Student: The target is the HTH CENPB-type domain of human Tigger transposable element-derived protein 3.

Target: ERKRKRESKYSGIDEALLCWYHIARAKAWDVTGPMLLHKAKELADIMGQDFVPSIGWLVRWKRRNNVGFGA

Starting antibody Fv, each chain numbered sequentially: VH: QVQLVQSGAEVKKPGASVKVSCKAFGYTFTSHKIHWVRQAPGQGLEWVGWINPNSGNTNYAQKFQGRVTMTRDTSISTAYMELSRLRSDDTAVYYCARFNTSSGALTIWGQGTMVTVSS VL: DIQMTQSPSSVSASVGDRVTIACRASESIASILNWYQQRPGKAPQLLIYAASSLASGVPSRFSGSGSGTDFTLTINSLQPEDFATYYCQQSLMTPFTFGGGTKLEIK

Predicted structure:
Amino acid sequence: ERKRKRESKYSGIDEALLCWYHIARAKAWDVTGPMLLHKAKELADIMGQDFVPSIGWLVRWKRRNNVGFGA
Amino acid sequence: QVQLVQSGAEVKKPGASVKVSCKAFGYTFTSHKIHWVRQAPGQGLEWVGWINPNSGNTNYAQKFQGRVTMTRDTSISTAYMELSRLRSDDTAVYYCARFNTSSGALTIWGQGTMVTVSS
Amino acid sequence: DIQMTQSPSSVSASVGDRVTIACRASESIASILNWYQQRPGKAPQLLIYAASSLASGVPSRFSGSGSGTDFTLTINSLQPEDFATYYCQQSLMTPFTFGGGTKLEIK
């Protein structure tokens, strides 16, 4: 088993990153994985959470939120 | 301790340029972005843009694109904002402020620089 | 760009009163909203970040709430030094837009 169940713990970061992503795409920014990871870390810091987003987390975040599937 | 000190008031004619300085004290200048915010007399706050003092990279509000240039000199821990082709509605107090990524907020502000544009 | 709308534009109150100030974003900004206080002739000062977190040194009579698009700053038991103008600001995405301000005046 490679993944612990973590319901709702980072839902604030998930939501904020999604809000940021949609606005960035509306501005026609070329949003990259590194940009998303960097922004997620910034949002975690703002929210006072001890969270370092990983590539694995980002892949799951994209899947949960239907991000990047049309690329 | 940690503070931002700005250059003095300026009076300019329409069409001229102004360059405001913002000197940082008490922290590593290159570790935080510097934002510029202006306030016309009796009006609210308006975001102008930011500079990353480490890279020199900038981001400007669309309204100022083409007229504003933000620079810095890391050897003297100083950020600059230059606004060209001045017009009367550029009359405002111009603030520099340090952005803190831990809060997502402008936590340290300079004292402001009054720029008056009049014929 | 994300537009921030504050209401009311001004409010008249007495020392000891409870005052609330509203801020609405044109897009969801989650909780990435700041409140600043500006006393006459002075630079703004941070009061609240991340919608509800008090900045260092800010009295506990200040509180913030909200997420998404609707936010509130509350000042309990107004003190003479609280008569100032208050601005909300989103810092989710550049340009980091401010609300139009709410001027709090002594009655």
């Amino acid at each position: 088993e490679r993944k612990r169940k973590r319901e709702s713990k980072y839902s604030g970061i998930d939501e904020a990153l999604l809000c940021w992503y949609h606005i960035a795409r509306a501005k026609a920014w070329d949003v990259t994985g590194p940009m998303l990871l960097h922004k997620a870390k910034e949002l975690a810091d703002i929210m006072g959470q001890d969270f370092v987003p990983s590539i694995g987390w980002l892949v799951r975040w994209k899947r949960r939120n239907n991000v990047g599937f049309g690329a | 301790q940690v503070q931002l000190v700005q250059s003095g008031a300026e009076v300019k004619k329409p069409g001229a340029s102004v360059k405001v300085s913002c000197k940082a004290f008490g922290y590593t200048f290159t570790s935080h972005k510097i934002h510029w915010v202006r306030q016309a007399p009796g009006q609210g706050l308006e975001w102008v843009g930011w500079i990353n003092p480490n890279s020199g990279n900038t981001n400007y509000a669309q309204k100022f694109q083409g007229r504003v240039t933000m620079t810095r000199d890391t050897s003297i821990s100083t950020a600059y904002m230059e606004l060209s082709r001045l017009r009367s509605d550029d009359t405002a107090v111009y603030y520099c402020a340090r952005f803190n990524t831990s809060s997502g907020a402008l936590t340290i502000w300079g004292q402001g620089t009054m720029v008056t544009v009049s014929s | 760009d994300i537009q921030m709308t504050q209401s009311p534009s001004s409010v008249s109150a007495s020392v000891g009163d409870r005052v609330t100030i509203a801020c609405r974003a044109s897009e969801s900004i989650a909780s990435i909203l700041n409140w600043y206080q500006q006393r006459p002739g002075k630079a703004p000062q941070l009061l609240i970040y991340a919608a509800s977190s008090l900045a260092s040194g800010v009295p506990s009579r200040f509180s913030g709430s909200g997420s998404g698009t609707d936010f509130t700053l509350t000042i309990n038991s107004l003190q003479p030094e609280d008569f100032a103008t208050y601005y909300c600001q989103q810092s989710l995405m550049t340009p980091f837009t401010f609300g139009g301000g709410t001027k709090l005046e002594i009655k």

All structures and binding effects here are predictions, with no binder made or measured.

What do heavy-chain S102K and light-chain S31L and I32P do?

Tutor: Predicted binding is weaker. The lysine forms a salt bridge with target D45 and the leucine meets M47, but proline gives up isoleucine's hydrophobic packing against L43 and I46, which may outweigh both.

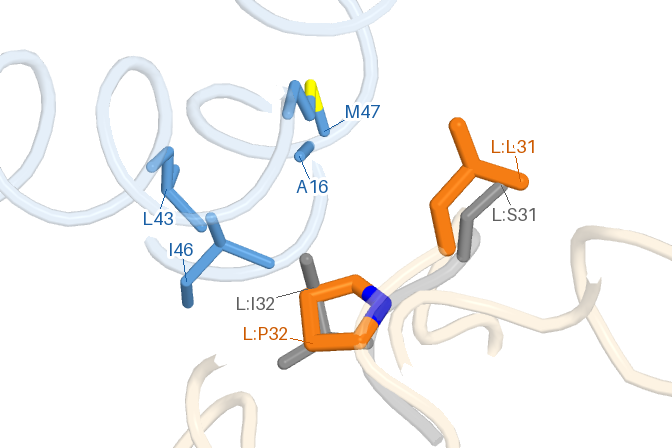
Light-chain I32P and S31L by target L43, I46 and M47, with old side chains gray, new ones orange and the target blue. In every panel, a dashed line is a polar contact in that particular model; the description keeps to bonds found in a majority of the models.

Student: And heavy-chain T101R with light-chain A30F and L92Y?

Tutor: A large predicted loss. The antibody sits differently, its arginine pairing with target D30. Both new aromatics leave the target's A16, C19 and W20 patch, perhaps being too bulky for it.

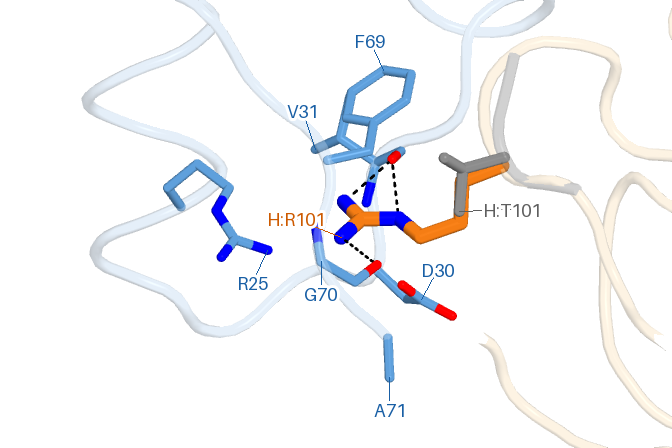
Heavy-chain T101R near target R25, D30 and F69, with the old binder overlaid on the new pose.

Student: What about heavy-chain S103N with light-chain I32F and F96L?

Tutor: Predicted binding is much weaker, with no reliable placement to interpret. Of the replaced residues, only light-chain I32 was firmly engaged, against target L43 and I46.

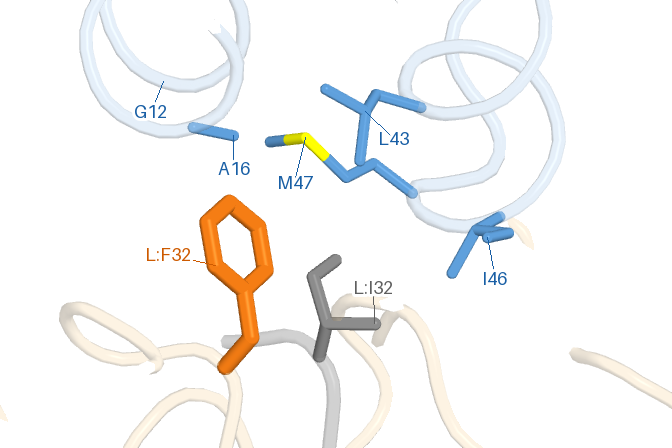
Light-chain I32F near target L43, I46 and M47.

Student: Light-chain I29V, A30V, I32P and S91L?

Tutor: This design is predicted to bind more weakly. Light-chain V30 spreads across target E15, A16 and C19, and the leucine reaches I46. However, the light chain's first residues lose target K27 and I23, a possible cost.

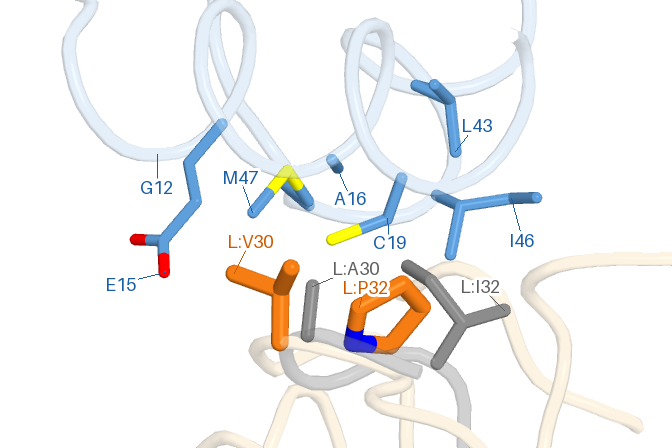
Light-chain A30V and I32P by target E15, A16, C19 and I46.

Student: Just heavy-chain S102K and light-chain A30V?

Tutor: A predicted loss, so the starting design stays. Lysine pairs with target D45 and valine reaches C19, but light-chain L92 loses that cysteine. Added contacts can come at the expense of existing ones.

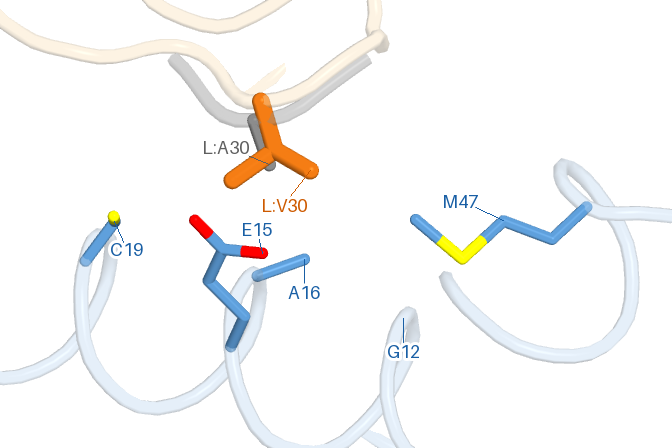
Light-chain A30V by target E15, A16 and C19.

Student: Heavy-chain S102K with light-chain I32P and S91L?

Tutor: Predicted binding is stronger, making this the best design so far. Proline meets target A16 and M47 instead of L43 and I46, while leucine, replacing an idle serine, covers I46. The two may complement each other, although they also appear together in a losing design.

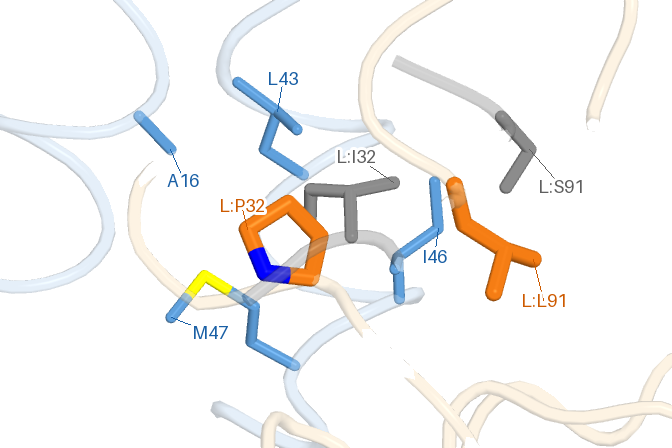
Light-chain I32P and S91L by target A16, I46 and M47.

Student: From there, heavy-chain T101I and light-chain P32L?

Tutor: Predicted binding weakens. Isoleucine keeps threonine's contact with target D45 and adds a backbone hydrogen bond to G48. Leucine retains target M47 but loses A16, which may matter more.

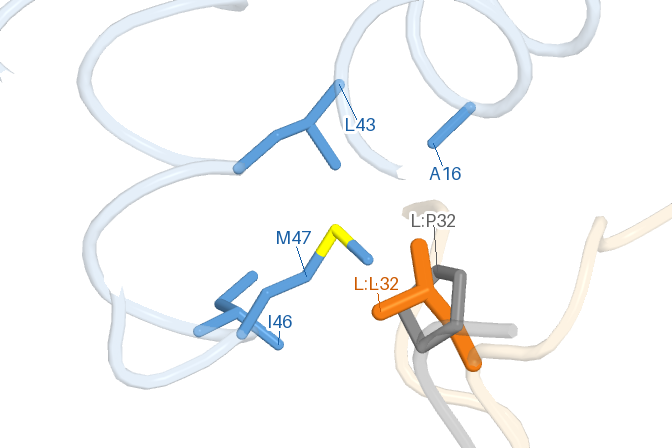
Light-chain P32L near target A16 and M47.

Student: How about light-chain A30V and S31L?

Tutor: A large predicted loss. The original alanine rests against target E15 and A16, and the serine grazes M47. No dependable complex emerges for their replacements, so contacts cannot explain it.

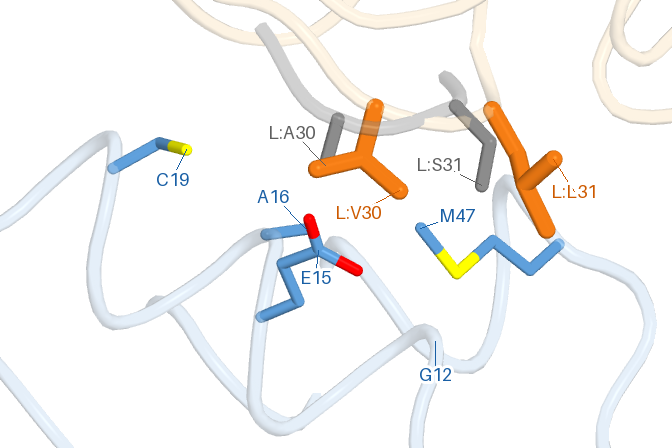
Light-chain A30V and S31L near target A16 and M47.

Student: The same pair plus heavy-chain S103G?

Tutor: Predicted binding is about level with the best design so far, which stays. Valine adds target C19, leucine takes over M47 from light-chain P32, and heavy-chain G104 hydrogen-bonds to the backbone of target D45 and I46. Only the new glycine separates this from the previous design, so its flexibility may help the loop settle.

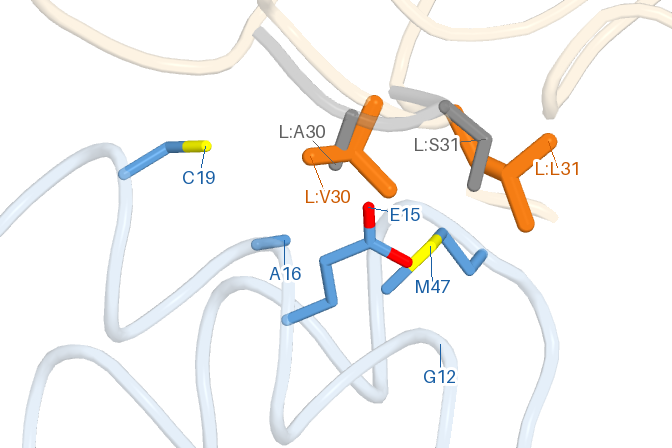
Light-chain A30V and S31L by target C19 and M47.

Student: Heavy-chain T107A with light-chain A30V?

Tutor: A slight predicted gain, and both carry forward. Valine extends alanine's contact to target C19. Heavy-chain position 107 stays off the target, yet heavy-chain T101 gains hydrogen bonds to the backbone of target D45 and I46. Either mutation could be responsible.

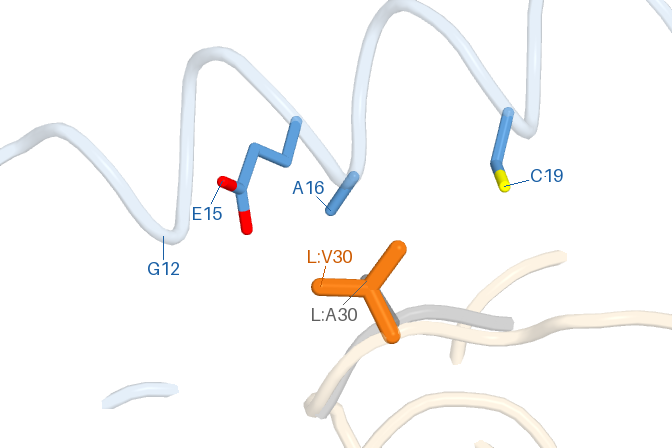
Light-chain A30V by target E15, A16 and C19.

Student: Now heavy-chain K102A with light-chain V30A, P32F and L91F?

Tutor: This is predicted to bind far more weakly. The antibody shifts, losing the salt bridges from heavy-chain K102 to target D45 and heavy-chain K33 to target E42. Light-chain F32 packs broadly, but F91 only skims target I46.

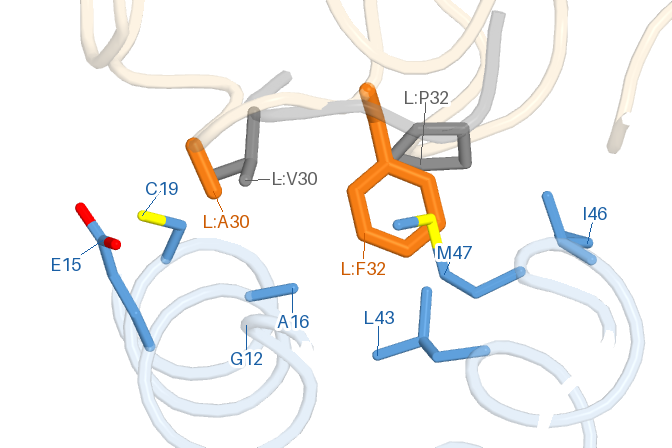
Light-chain P32F and V30A by target A16, L43, I46 and M47.

Student: Heavy-chain S103L with light-chain V30A, P32L and L91S?

Tutor: Predicted binding drops sharply. The heavy-chain serine's hydrogen bond to target D50 disappears. The light-chain mutations give up packing on target C19, L43 and I46, probably leaving hydrophobic surface poorly covered.

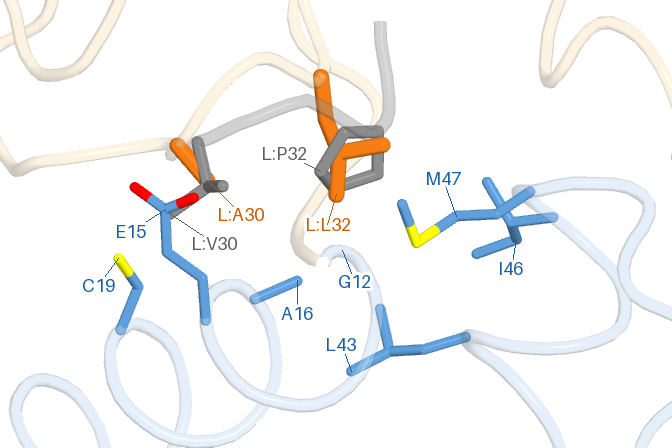
Light-chain V30A and P32L near target C19, L43 and M47.

Student: Heavy-chain K102G with light-chain P32L and L91S?

Tutor: Another large predicted loss. Glycine cannot replace lysine's salt bridge to target D45, and small, polar serine hardly reaches I46. The new leucine does meet I46, apparently without compensating.

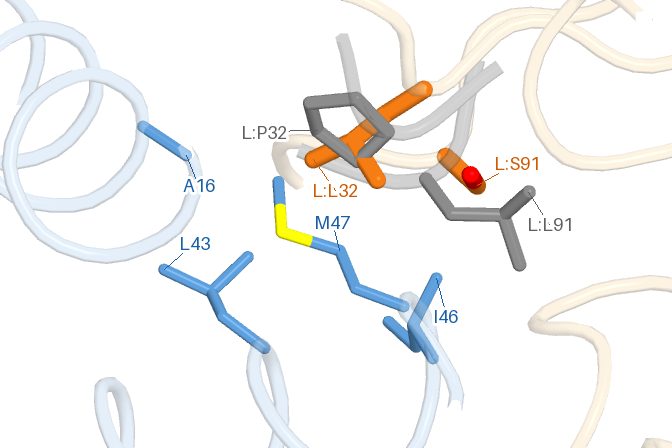
Light-chain P32L and L91S by target I46 and M47.

Student: What of heavy-chain T101K with light-chain P32I and L91W?

Tutor: Predicted binding is far weaker. Tryptophan keeps target I46, but the antibody moves and isoleucine sits more loosely than proline. The threonine's hydrogen bonds to the target backbone at D45, I46 and G48 vanish, plausibly removing an anchor.

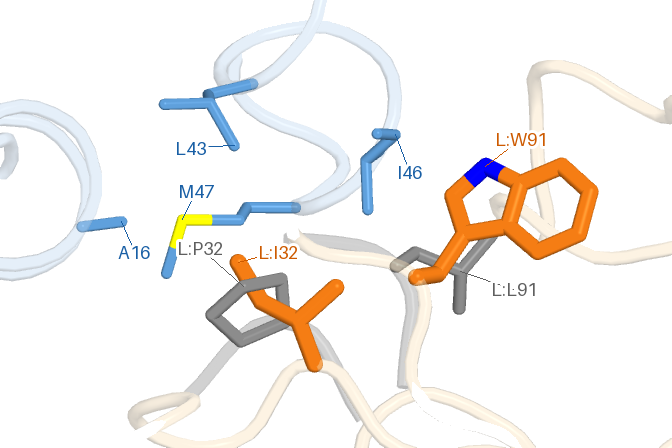
Light-chain P32I and L91W near target A16, L43 and I46.

Student: Heavy-chain N100E and K102S?

Tutor: The predicted loss is large, and no trustworthy arrangement emerges. Both original residues contact target D45, so adding a negative charge while removing a positive one might be unfavorable there.

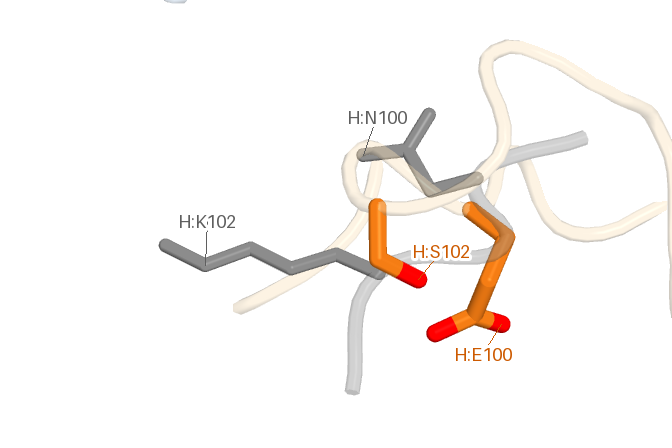
Heavy-chain K102S and N100E, with the old binder overlaid on the new pose and no target residue near enough to draw.

Student: Heavy-chain N57G, S103G and A105N with light-chain S53T?

Tutor: This is predicted to bind slightly more tightly and becomes the best design so far. None of the new residues steadily touches the target, and heavy-chain S103's hydrogen bond to target D50 goes, so the contacts leave the gain unexplained.

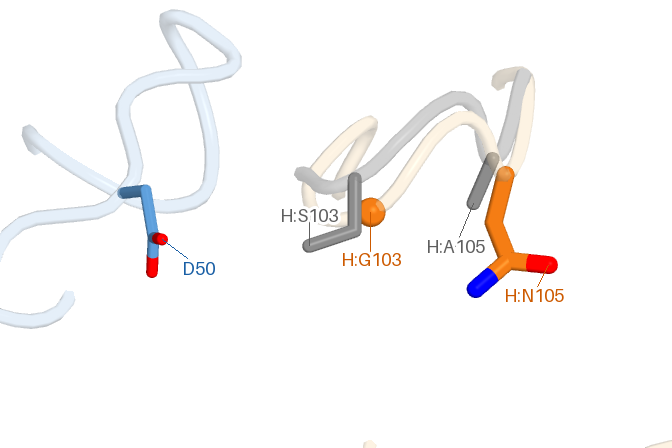
Heavy-chain S103G and A105N near target D50.

Student: On that design, light-chain V30R, P32L and L92F?

Tutor: Predicted binding is much weaker. Arginine adds a salt bridge to target E15, leucine adds I46, and phenylalanine trades A16 for I23. Light-chain E27 and A50 lose target I23 and M47, respectively. Crowding by larger side chains is possible, but the contacts hardly explain such a drop.

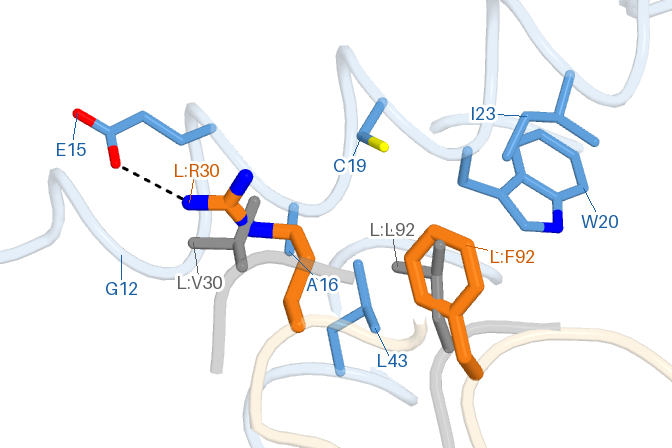
Light-chain L92F and V30R by target E15, C19, W20 and I23.

Student: Heavy-chain N100E and K102G with light-chain P32L?

Tutor: Predicted binding is essentially unchanged, and these are not kept. Glycine removes a positive charge near target K41 and bonds to D45's backbone, while leucine adds I46. Glutamate brings a negative charge near target E42, perhaps cancelling those benefits.

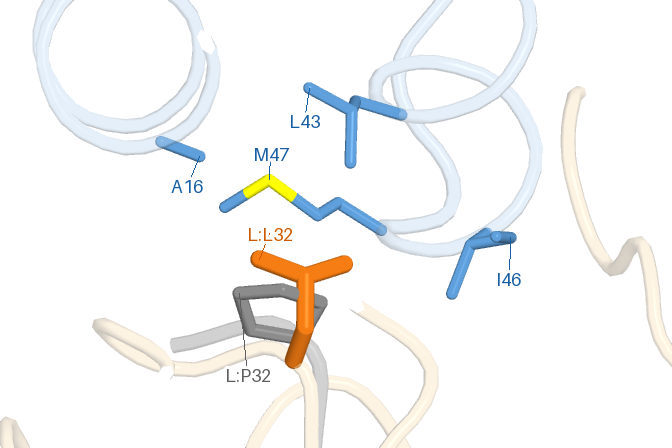
Light-chain P32L by target L43, I46 and M47.

Student: Which design is best overall?

Tutor: The one carrying heavy-chain N57G, S102K, S103G, A105N and T107A with light-chain A30V, I32P, S53T and S91L. Its predicted binding is far stronger than the starting design's, with a confidently modelled interface.

Final design: VH: QVQLVQSGAEVKKPGASVKVSCKAFGYTFTSHKIHWVRQAPGQGLEWVGWINPNSGGTNYAQKFQGRVTMTRDTSISTAYMELSRLRSDDTAVYYCARFNTKGGNLAIWGQGTMVTVSS VL: DIQMTQSPSSVSASVGDRVTIACRASESIVSPLNWYQQRPGKAPQLLIYAASTLASGVPSRFSGSGSGTDFTLTINSLQPEDFATYYCQQLLMTPFTFGGGTKLEIK

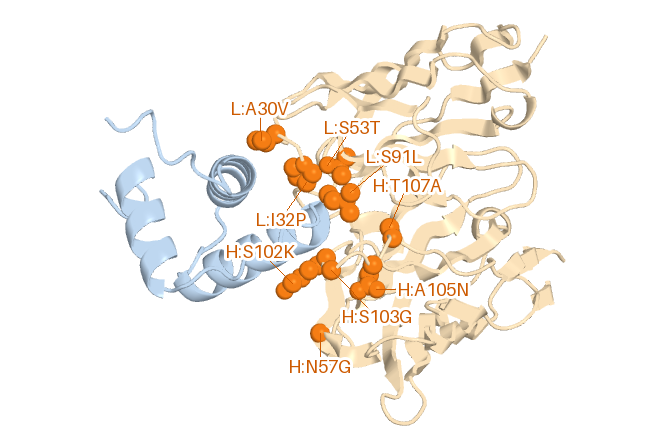
The final complex, with the target pale blue, the binder pale orange and mutated side chains as orange spheres.

Student: What does this target want from a binder?

Tutor: The predictions favor moderately sized hydrophobic side chains against its helices. Light-chain V30, L92 and M93 cover target E15, A16, C19, W20, I23 and A24, while light-chain P32 and L91 cover target L43, I46 and M47. Context matters, since the same mutations appear in both gains and losses.

On the polar side, they favor heavy-chain K33 pairing with target E42 and a hydrogen-bond donor, heavy-chain T101, at the backbone of target I46. Heavy-chain K102 is less clear-cut, as it can pair with target D45 but lies near target K41.

They suggest avoiding aromatics at light-chain positions 30, 32, 91 and 92, or a return to serine at 91 once P32 is present. Every such design shows a large predicted loss, though always alongside other mutations.